The starting design is a nanobody that rests two of its loops against a class II aldolase/adducin family protein from Anaerofustis. Every structure and binding effect described here is computed, not measured.

Target sequence: MSQNIQELREAICDVGRKMYDRQLCSTNDGNISIRLDDGNFLITPTGVSKGFMTPDMMCIVDKDGNLVEENGPWKGTSEFKLHYKIYQLRPDVNAVVHAHPLYGTVFAAANMPLDKPICTEAALNLGEIPVIKYGLPGTFEICGDIEDYVEYHDAVLMRYHGAVTFGPDVLTAYYRMESLEFIAQQEFAARAMGIVEKATIPQNVIDELYELRREKYSAPDSMGPHHIANKK

Starting nanobody: QLQLVESGGGLVQPGGSLRLSCEASGSSISDYPFAWYRQAPGKQRELVAWILPRGRANYADSVKGRFTISRDNAKNTVYLQMNSLRPEDTAIYYCAARNVRGDTLTLHWGKGTPVTVSS

Modelled complex:
């Protein structure tokens, strides 16, 4: 429990304010979690705007989402099952961010993956962003078919719901959500202007960028953003 | 019903190498994430390495650069190559497969294979 848990509580609050300020959440929606060293999880409360949180509102829960200690009136998010499945499938992930980004959610609702990259940095860091199947919120079904994507994606859209991003720490997971929404806005704008084919980075350029990254930064072949499986 | 049998453990000197195998039967491993865990006497079982169905692998900090997890789906087998072994690597090593379908994320465990690193 000594891993600066107060600092983690403050980090979740800071990310919550950023999400609120960037309109990645509406009212009380969205949730954030961090994997703790003892195998428990630090999660956001239900029924609270992520822009109004204080550190004492965070909940420590076990793998089943049950509070492991008294926490005043605060109860953990009902969507923790989504976070836990990601942690189980990706042991390298230590933070998960779920939000309802305006543009990203429209693509999710239409079952339209974000697969028309315009910006080289976003393409390298996130790659293509798939849509997972609809699942009833508040149940395990919320996870959809995420197991088919988590191996090579750090961000996914959730049909009719929103998006989830994950990373080695909460700030990285948040930056991925911010980037997801920015990519969605870019793709929306390109489609609205009728220029998506002209604006989309060709695959041969993407391949060159991955080769440069591999050569210059000693990145393993299995790391980095990936194409959505089964598109071809 | 997925069943896992580990092999390849034994006694080895410090600095030596071992290759552990986890042979699965009853189901194809193609869709299962796999992990190696270890448990030293009197200690809690700890995650050592894991590998996802398409080959993405990760390692505990204590073994990075020394251990390599791999899978051969055609042979229905997962491996752990352990190099530069140290006395603190002494443990029973367990193979585990994670069920990723349905509403439970259960582990299927093997029975373990002992590894002793001693001069």
């Amino acid at each position: 429990m000594s891993q600066n848990i107060q600092e983690l509580r403050e980090a979740i609050c800071d990310v919550g304010r950023k999400m609120y300020d960037r309109q990645l959440c509406s009212t009380n929606d969205g949730n954030i979690s961090i994997r703790l060293d003892d195998g428990n999880f630090l999660i956001t409360p239900t029924g609270v705007s992520k822009g109004f949180m204080t550190p004492d509102m965070m909940c420590i829960v076990d793998k089943d989402g049950n509070l492991v200690e008294e926490n005043g009136p605060w109860k953990g998010t009902s969507e923790f099952k989504l976070h836990y499945k990601i942690y189980q499938l990706r042991p390298d992930v230590n933070a998960v961010v779920h939000a309802h980004p305006l543009y990203g959610t429209v693509f999710a609702a239409a079952n339209m993956p974000l697969d028309k990259p315009i910006c080289t940095e976003a393409a390298l860091n996130l790659g293509e962003i798939p849509v997972i199947k609809y699942g009833l919120p508040g149940t395990f079904e919320i996870c959809g078919d995420i197991e088919d994507y988590v191996e090579y994606h750090d961000a996914v859209l959730m049909r009719y719901h929103g998006a989830v991003t994950f990373g080695p720490d909460v700030l990285t997971a948040y930056y991925r959500m911010e980037s997801l929404e920015f990519i969605a806005q870019q793709e929306f704008a390109a489609r609205a202007m009728g220029i998506v084919e002209k604006a989309t980075i060709p695959q041969n350029v993407i391949d060159e960028l991955y080769e440069l990254r591999r050569e210059k930064y000693s990145a393993p072949d299995s790391m980095g953003p990936h194409h959505i499986a089964n598109k071809k | 019903q997925l069943q896992l049998v580990e092999s390849g453990g034994g006694l080895v000197q410090p600095g030596g190498s071992l290759r552990l195998s986890c042979e699965a039967s009853g189901s194809s491993i193609s869709d299962y994430p796999f992990a190696w865990y270890r448990q030293a006497p009197g200690k809690q079982r700890e995650l050592v390495a894991w590998i996802l169905p398409r080959g993405r692998a990760n390692y505990a900090d204590s073994v990075k650069g020394r251990f390599t997890i791999s899978r051969d789906n055609a042979k229905n087998t997962v491996y752990l190559q352990m190099n530069s072994l140290r006395p603190e690597d002494t443990a029973i090593y367990y193979c585990a497969a994670r069920n990723v379908r349905g509403d439970t994320l259960t582990l299927h465990w093997g029975k373990g294979t002992p590894v002793t690193v001693s001069s």

Numbering runs sequentially along each chain, not by an antibody scheme. The nanobody's CDR2 gathers around target Glu151 and Tyr152, while its Leu47 and Trp50 lie against target Pro91. CDR3 reaches helical parts of the target, touching Lys85, Gln88, Leu89 and Phe140 and forming salt bridges with Glu147 and Asp148. Each design modifies the current lead, initially this nanobody.

Problem: What does leucine in place of Pro53 do in CDR2?

Solution: The design ranks worse. Proline only grazes target Glu151, whereas leucine makes a backbone hydrogen bond to it. That gain does not explain the result; perhaps proline's rigid ring helps shape the loop.

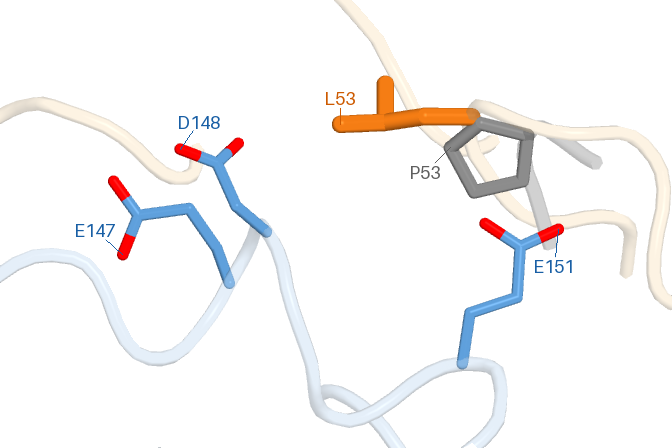
Leucine (orange) in place of Pro53 (gray), with target Glu147, Asp148 and Glu151 (blue). In every panel, a dashed line is a polar contact in that particular model; the description keeps to bonds found in a majority of the models.

Problem: How does valine in place of Pro33, in CDR1, fare?

Solution: Predicted affinity is about the same, so the lead stands. Proline has no lasting target contact, and valine merely brushes target Leu89. Binder Asn58 also stops touching target Asp92.

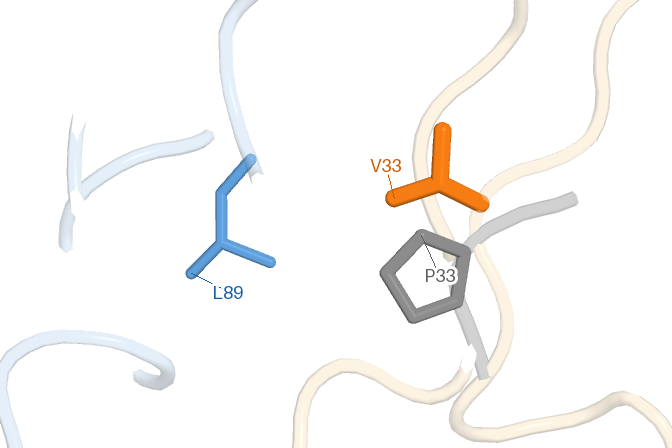
Valine in place of Pro33, with target Leu89.

Problem: What about proline in place of Asp103, in CDR3?

Solution: It ranks about level and is not kept. Both residues rest against target Phe140, suggesting that this contact does not need a negative charge.

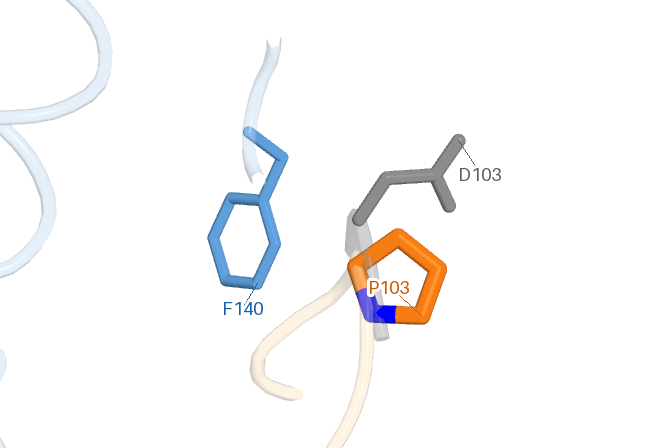
Proline in place of Asp103, with target Phe140.

Problem: What if leucine in place of Pro53 comes with threonine in place of Asp103?

Solution: The pair is expected to reduce affinity. The original residues touch target Glu151 and Phe140, respectively, but the new design cannot be placed reliably, so its contacts are unknown.

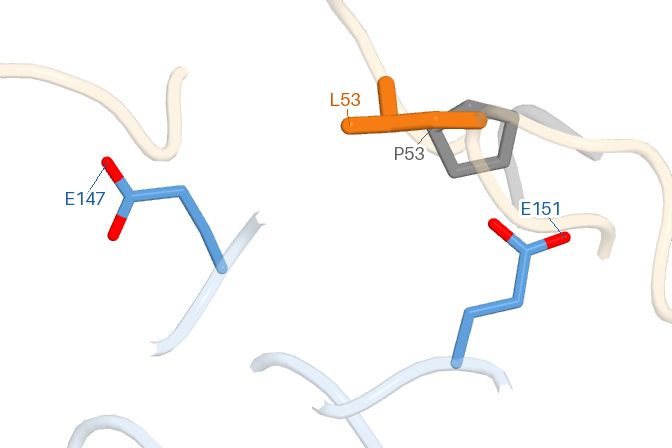
Leucine in place of Pro53, with target Glu147 and Glu151.

Problem: How does leucine in place of Pro33 compare?

Solution: Predicted affinity increases, and this becomes the current lead. Leucine settles against target Leu89, plausibly because it is long enough to reach a hydrophobic partner that proline misses and valine only skims. Binder Arg56 also gains contact with target Tyr152 and Ser222.

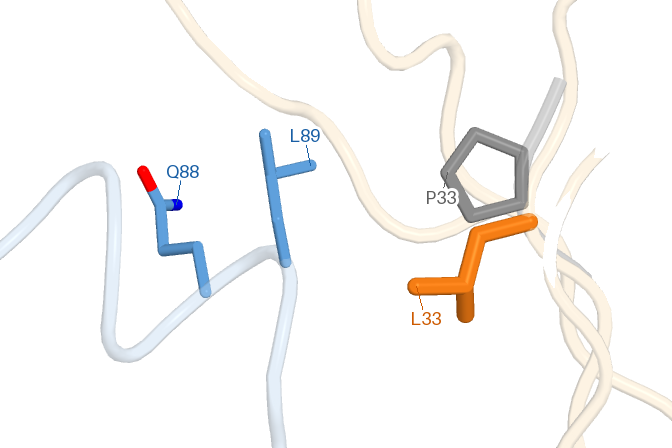
Leucine in place of Pro33, with target Gln88 and Leu89.

Problem: What follows from serine in place of Thr104 and phenylalanine in place of Leu105, both in CDR3?

Solution: The design ranks better, and both substitutions carry forward. Neither residue at 104 holds a target contact. In the preceding lead Leu105 touches target Gln88, whereas the broad aromatic ring spans target Tyr84, Lys85, Gln88 and Phe140. Binder Arg98 gains a hydrogen bond to target Gln88, though binder Arg56 and Val100 each lose a contact. The wider packing may help, but neither substitution is tested alone.

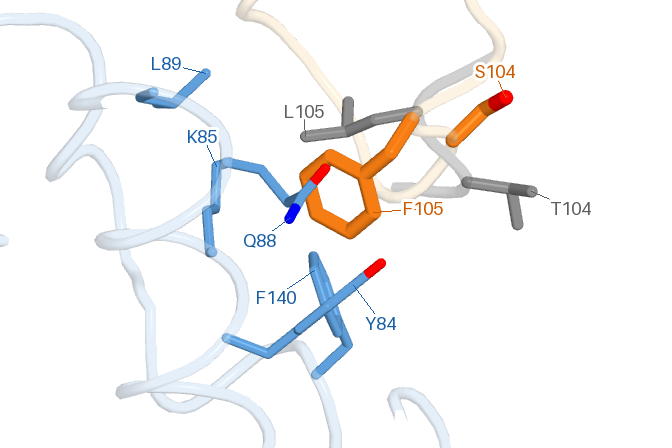
Serine in place of Thr104 and phenylalanine in place of Leu105, with target Tyr84, Lys85, Gln88, Leu89 and Phe140.

Problem: What happens with leucine in place of both Pro53 and Phe105?

Solution: Predicted affinity decreases sharply. Leu105 contacts target Lys85 and Gln88 but misses the target's Tyr84 and Phe140 rings. Leu53 again makes a backbone hydrogen bond to target Glu151, while binder Arg56 and Arg98 lose bonds to target Tyr152 and Gln88, respectively. Both substitutions may contribute.

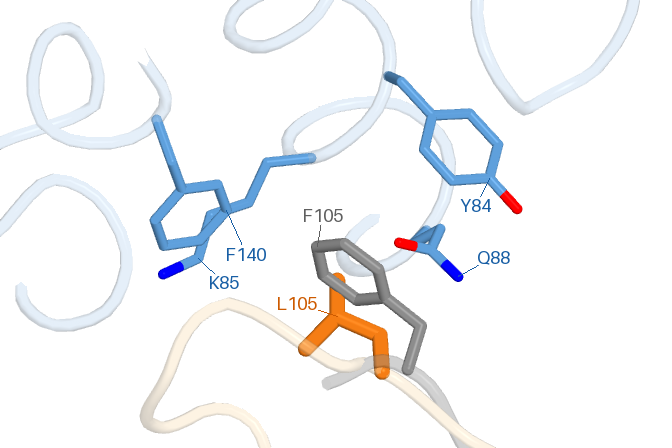
Leucine in place of Phe105, with target Tyr84, Lys85, Gln88 and Phe140.

Problem: What does glutamate in place of Thr106 do in CDR3?

Solution: The ranking hardly moves, and threonine stays. Neither side chain steadily touches the target, which probably explains why the added charge matters little.

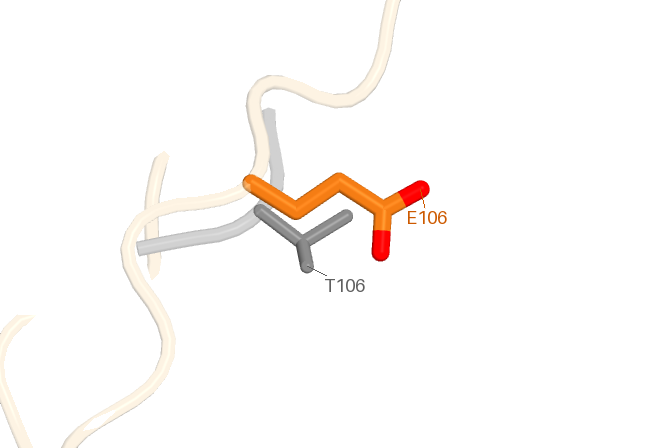
Glutamate in place of Thr106, with no target residue near enough to show.

Problem: How does serine in place of Gly55, in CDR2, fare?

Solution: It ranks worse. The backbone hydrogen bond to target Glu151 survives, and binder Val100 gains one to target Lys85, so the contacts offer no explanation. The loop may prefer a conformation that glycine adopts more easily.

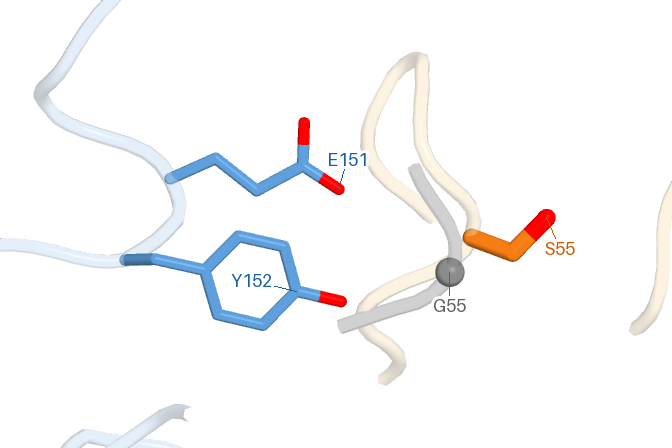
Serine in place of Gly55, with target Glu151 and Tyr152.

Problem: What about glutamine in place of Arg98 with phenylalanine in place of Asp103, both in CDR3?

Solution: Together they are expected to reduce affinity greatly. Glutamine still touches target Gln88 but lacks arginine's hydrogen bonds to it. Phenylalanine, like aspartate, lies against target Phe140. The missing bonds are a possible cause, though the two effects cannot be separated.

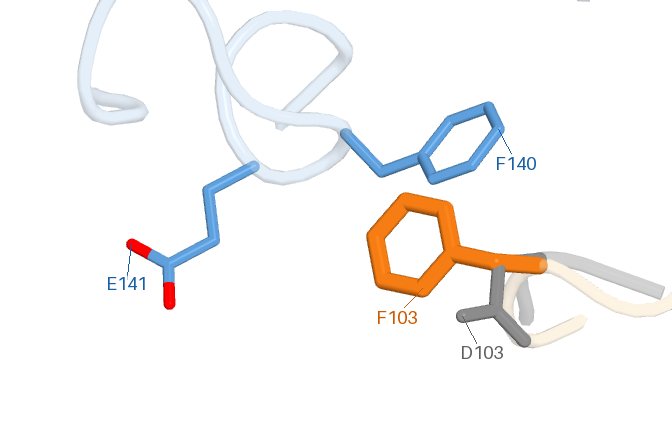
Phenylalanine in place of Asp103, with target Phe140 and Glu141.

Problem: What comes of glycine in place of Leu52, in CDR2, with threonine in place of Asp103?

Solution: This pair is expected to enhance affinity, and the design becomes the current lead. Glycine gives up most of leucine's contact with target Glu151, while threonine stays against target Phe140. Binder Trp50 now touches target Arg90 and hydrogen bonds to target Asp92, although binder Arg56 loses its salt bridge to that aspartate and binder Gly102 its backbone bond to target Lys85. Removing leucine may give the tryptophan room to settle, but neither substitution can be credited alone.

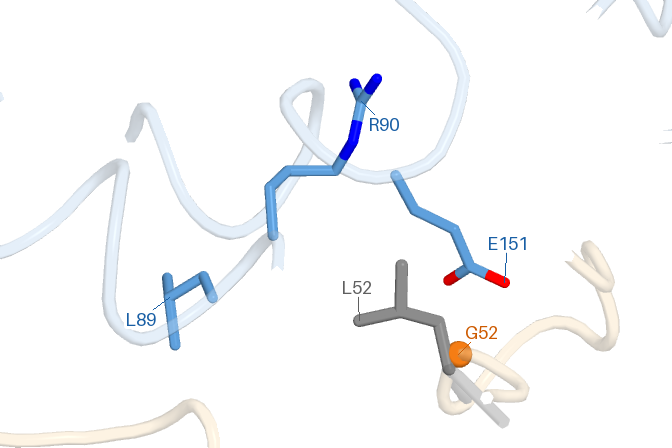
Glycine in place of Leu52, with target Leu89, Arg90 and Glu151.

Problem: How does phenylalanine in place of Arg98 compare?

Solution: It ranks far worse. The ring lies against target Gln88 and Leu89, and binder Leu33 gains contact with target Pro91, but arginine's hydrogen bonds to the glutamine's side chain and backbone vanish. Hydrophobic contact appears to be a poor substitute here.

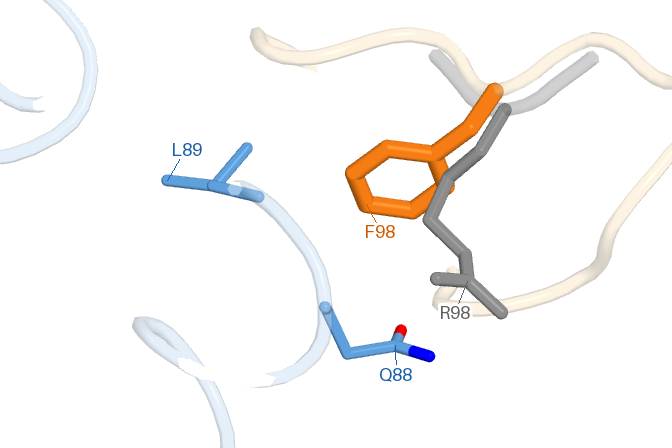
Phenylalanine in place of Arg98, with target Gln88 and Leu89.

Problem: What do glycine in place of Arg101 and valine in place of Thr103 do in CDR3?

Solution: Predicted affinity decreases steeply. In the current lead, Arg101 forms salt bridges with target Glu147 and Asp148, and Thr103 touches target Phe140. Glycine cannot pair with those acids, but with two substitutions and no trustworthy model of the complex, that explanation is tentative.

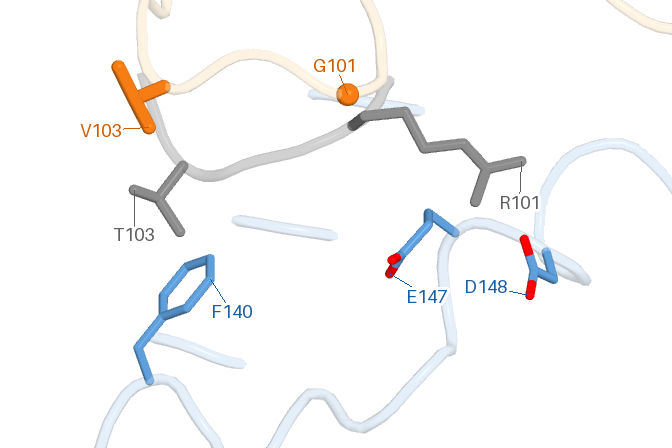
Glycine in place of Arg101 and valine in place of Thr103, with target Phe140, Glu147 and Asp148.

Problem: What if glycine in place of Arg98 accompanies leucine in place of Phe105?

Solution: The design ranks worse. Glycine loses arginine's hold on target Gln88. Leucine makes a backbone hydrogen bond to that glutamine and touches target Leu89, but gives up target Tyr84, Lys85 and Phe140. Binder Trp50 also leaves target Asp92, and new backbone bonds from CDR3 to target Lys85 apparently do not compensate.

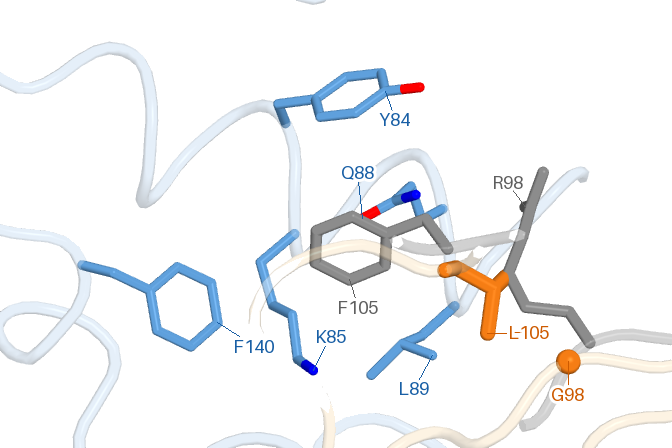
Glycine in place of Arg98 and leucine in place of Phe105, with target Tyr84, Lys85, Gln88, Leu89 and Phe140.

Problem: What is the effect of serine in place of Phe105?

Solution: It is expected to reduce affinity greatly. The ring's broad contact shrinks to a light touch on target Gln88, and binder Arg98 loses a hydrogen bond to that residue. This suggests that phenylalanine both covers the patch and supports the arginine.

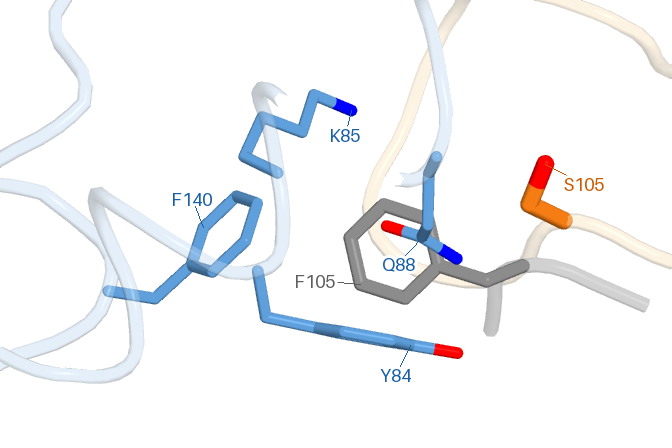
Serine in place of Phe105, with target Tyr84, Lys85, Gln88 and Phe140.

Problem: How does asparagine in place of Arg98 fare alongside serine in place of Phe105?

Solution: Predicted affinity decreases. Of arginine's contacts, asparagine keeps only the hydrogen bond to the backbone of target Gln88. Serine touches target Tyr84 and bonds to target Lys63, but loses the ring's other partners. New contacts elsewhere, including binder Asn58 against target Asp221, may explain why the setback is smaller than with serine alone.

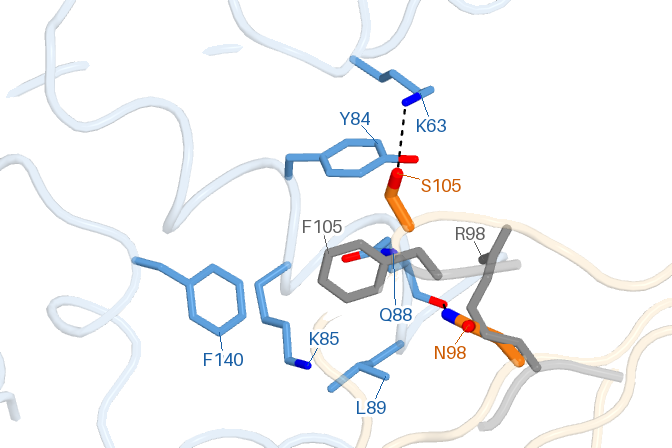
Asparagine in place of Arg98 and serine in place of Phe105, with target Lys63, Tyr84, Gln88 and Phe140.

Problem: What about asparagine in place of Arg54, in CDR2, with tryptophan in place of Phe105?

Solution: The design ranks far worse. Arg54 normally hydrogen bonds to the backbone of target Asp148 and lies along target Glu151 and Tyr152, while Phe105 meets target Tyr84 and Phe140. Asparagine may be too short or tryptophan too bulky, but the modelled placement is too uncertain to tell.

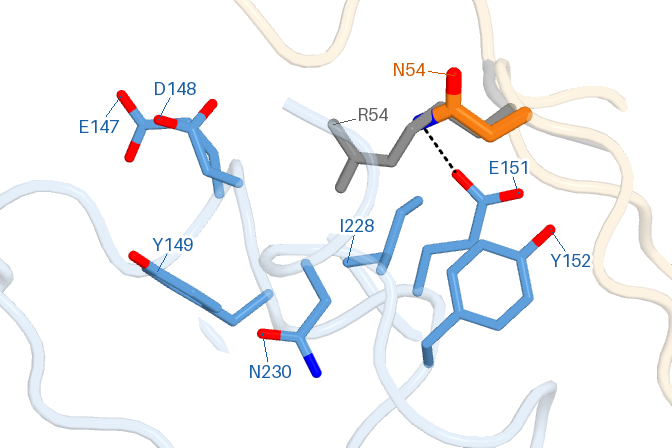
Asparagine in place of Arg54, with target residues including Glu147, Asp148, Glu151 and Tyr152.

The best design overall carries Leu33, Gly52, Thr103, Ser104 and Phe105. It ranks far better than the start, and its interface is predicted with confidence.

Final nanobody: QLQLVESGGGLVQPGGSLRLSCEASGSSISDYLFAWYRQAPGKQRELVAWIGPRGRANYADSVKGRFTISRDNAKNTVYLQMNSLRPEDTAIYYCAARNVRGTSFTLHWGKGTPVTVSS

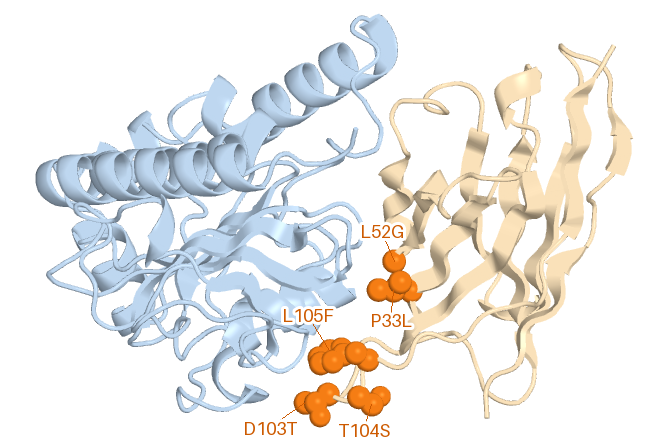
The final complex, with the target pale blue, the nanobody pale orange and side chains that differ from the start as orange spheres.

For this target, the predictions favor a CDR3 with phenylalanine at 105 across target Tyr84, Lys85, Gln88 and Phe140, and arginine at 98 hydrogen bonding to target Gln88. Arginine at 101 complements target Glu147 and Asp148, though it is never changed alone. In CDR1, they favor a hydrophobic side chain at 33 long enough to reach target Leu89.

In CDR2, the favored arrangement sets Trp50 against target Arg90, Pro91 and Asp92, while binder Arg54, Gly55 and Arg56 make backbone hydrogen bonds to the target's Glu151 and Tyr152 stretch. Binder Gly52 and Thr103 are supported only as a pair, and the binder tolerates proline at 103 or glutamate at 106. The predictions argue against leucine at 53, serine at 55, shrinking Phe105, and trading the hydrogen bonds of Arg98 for hydrophobic bulk.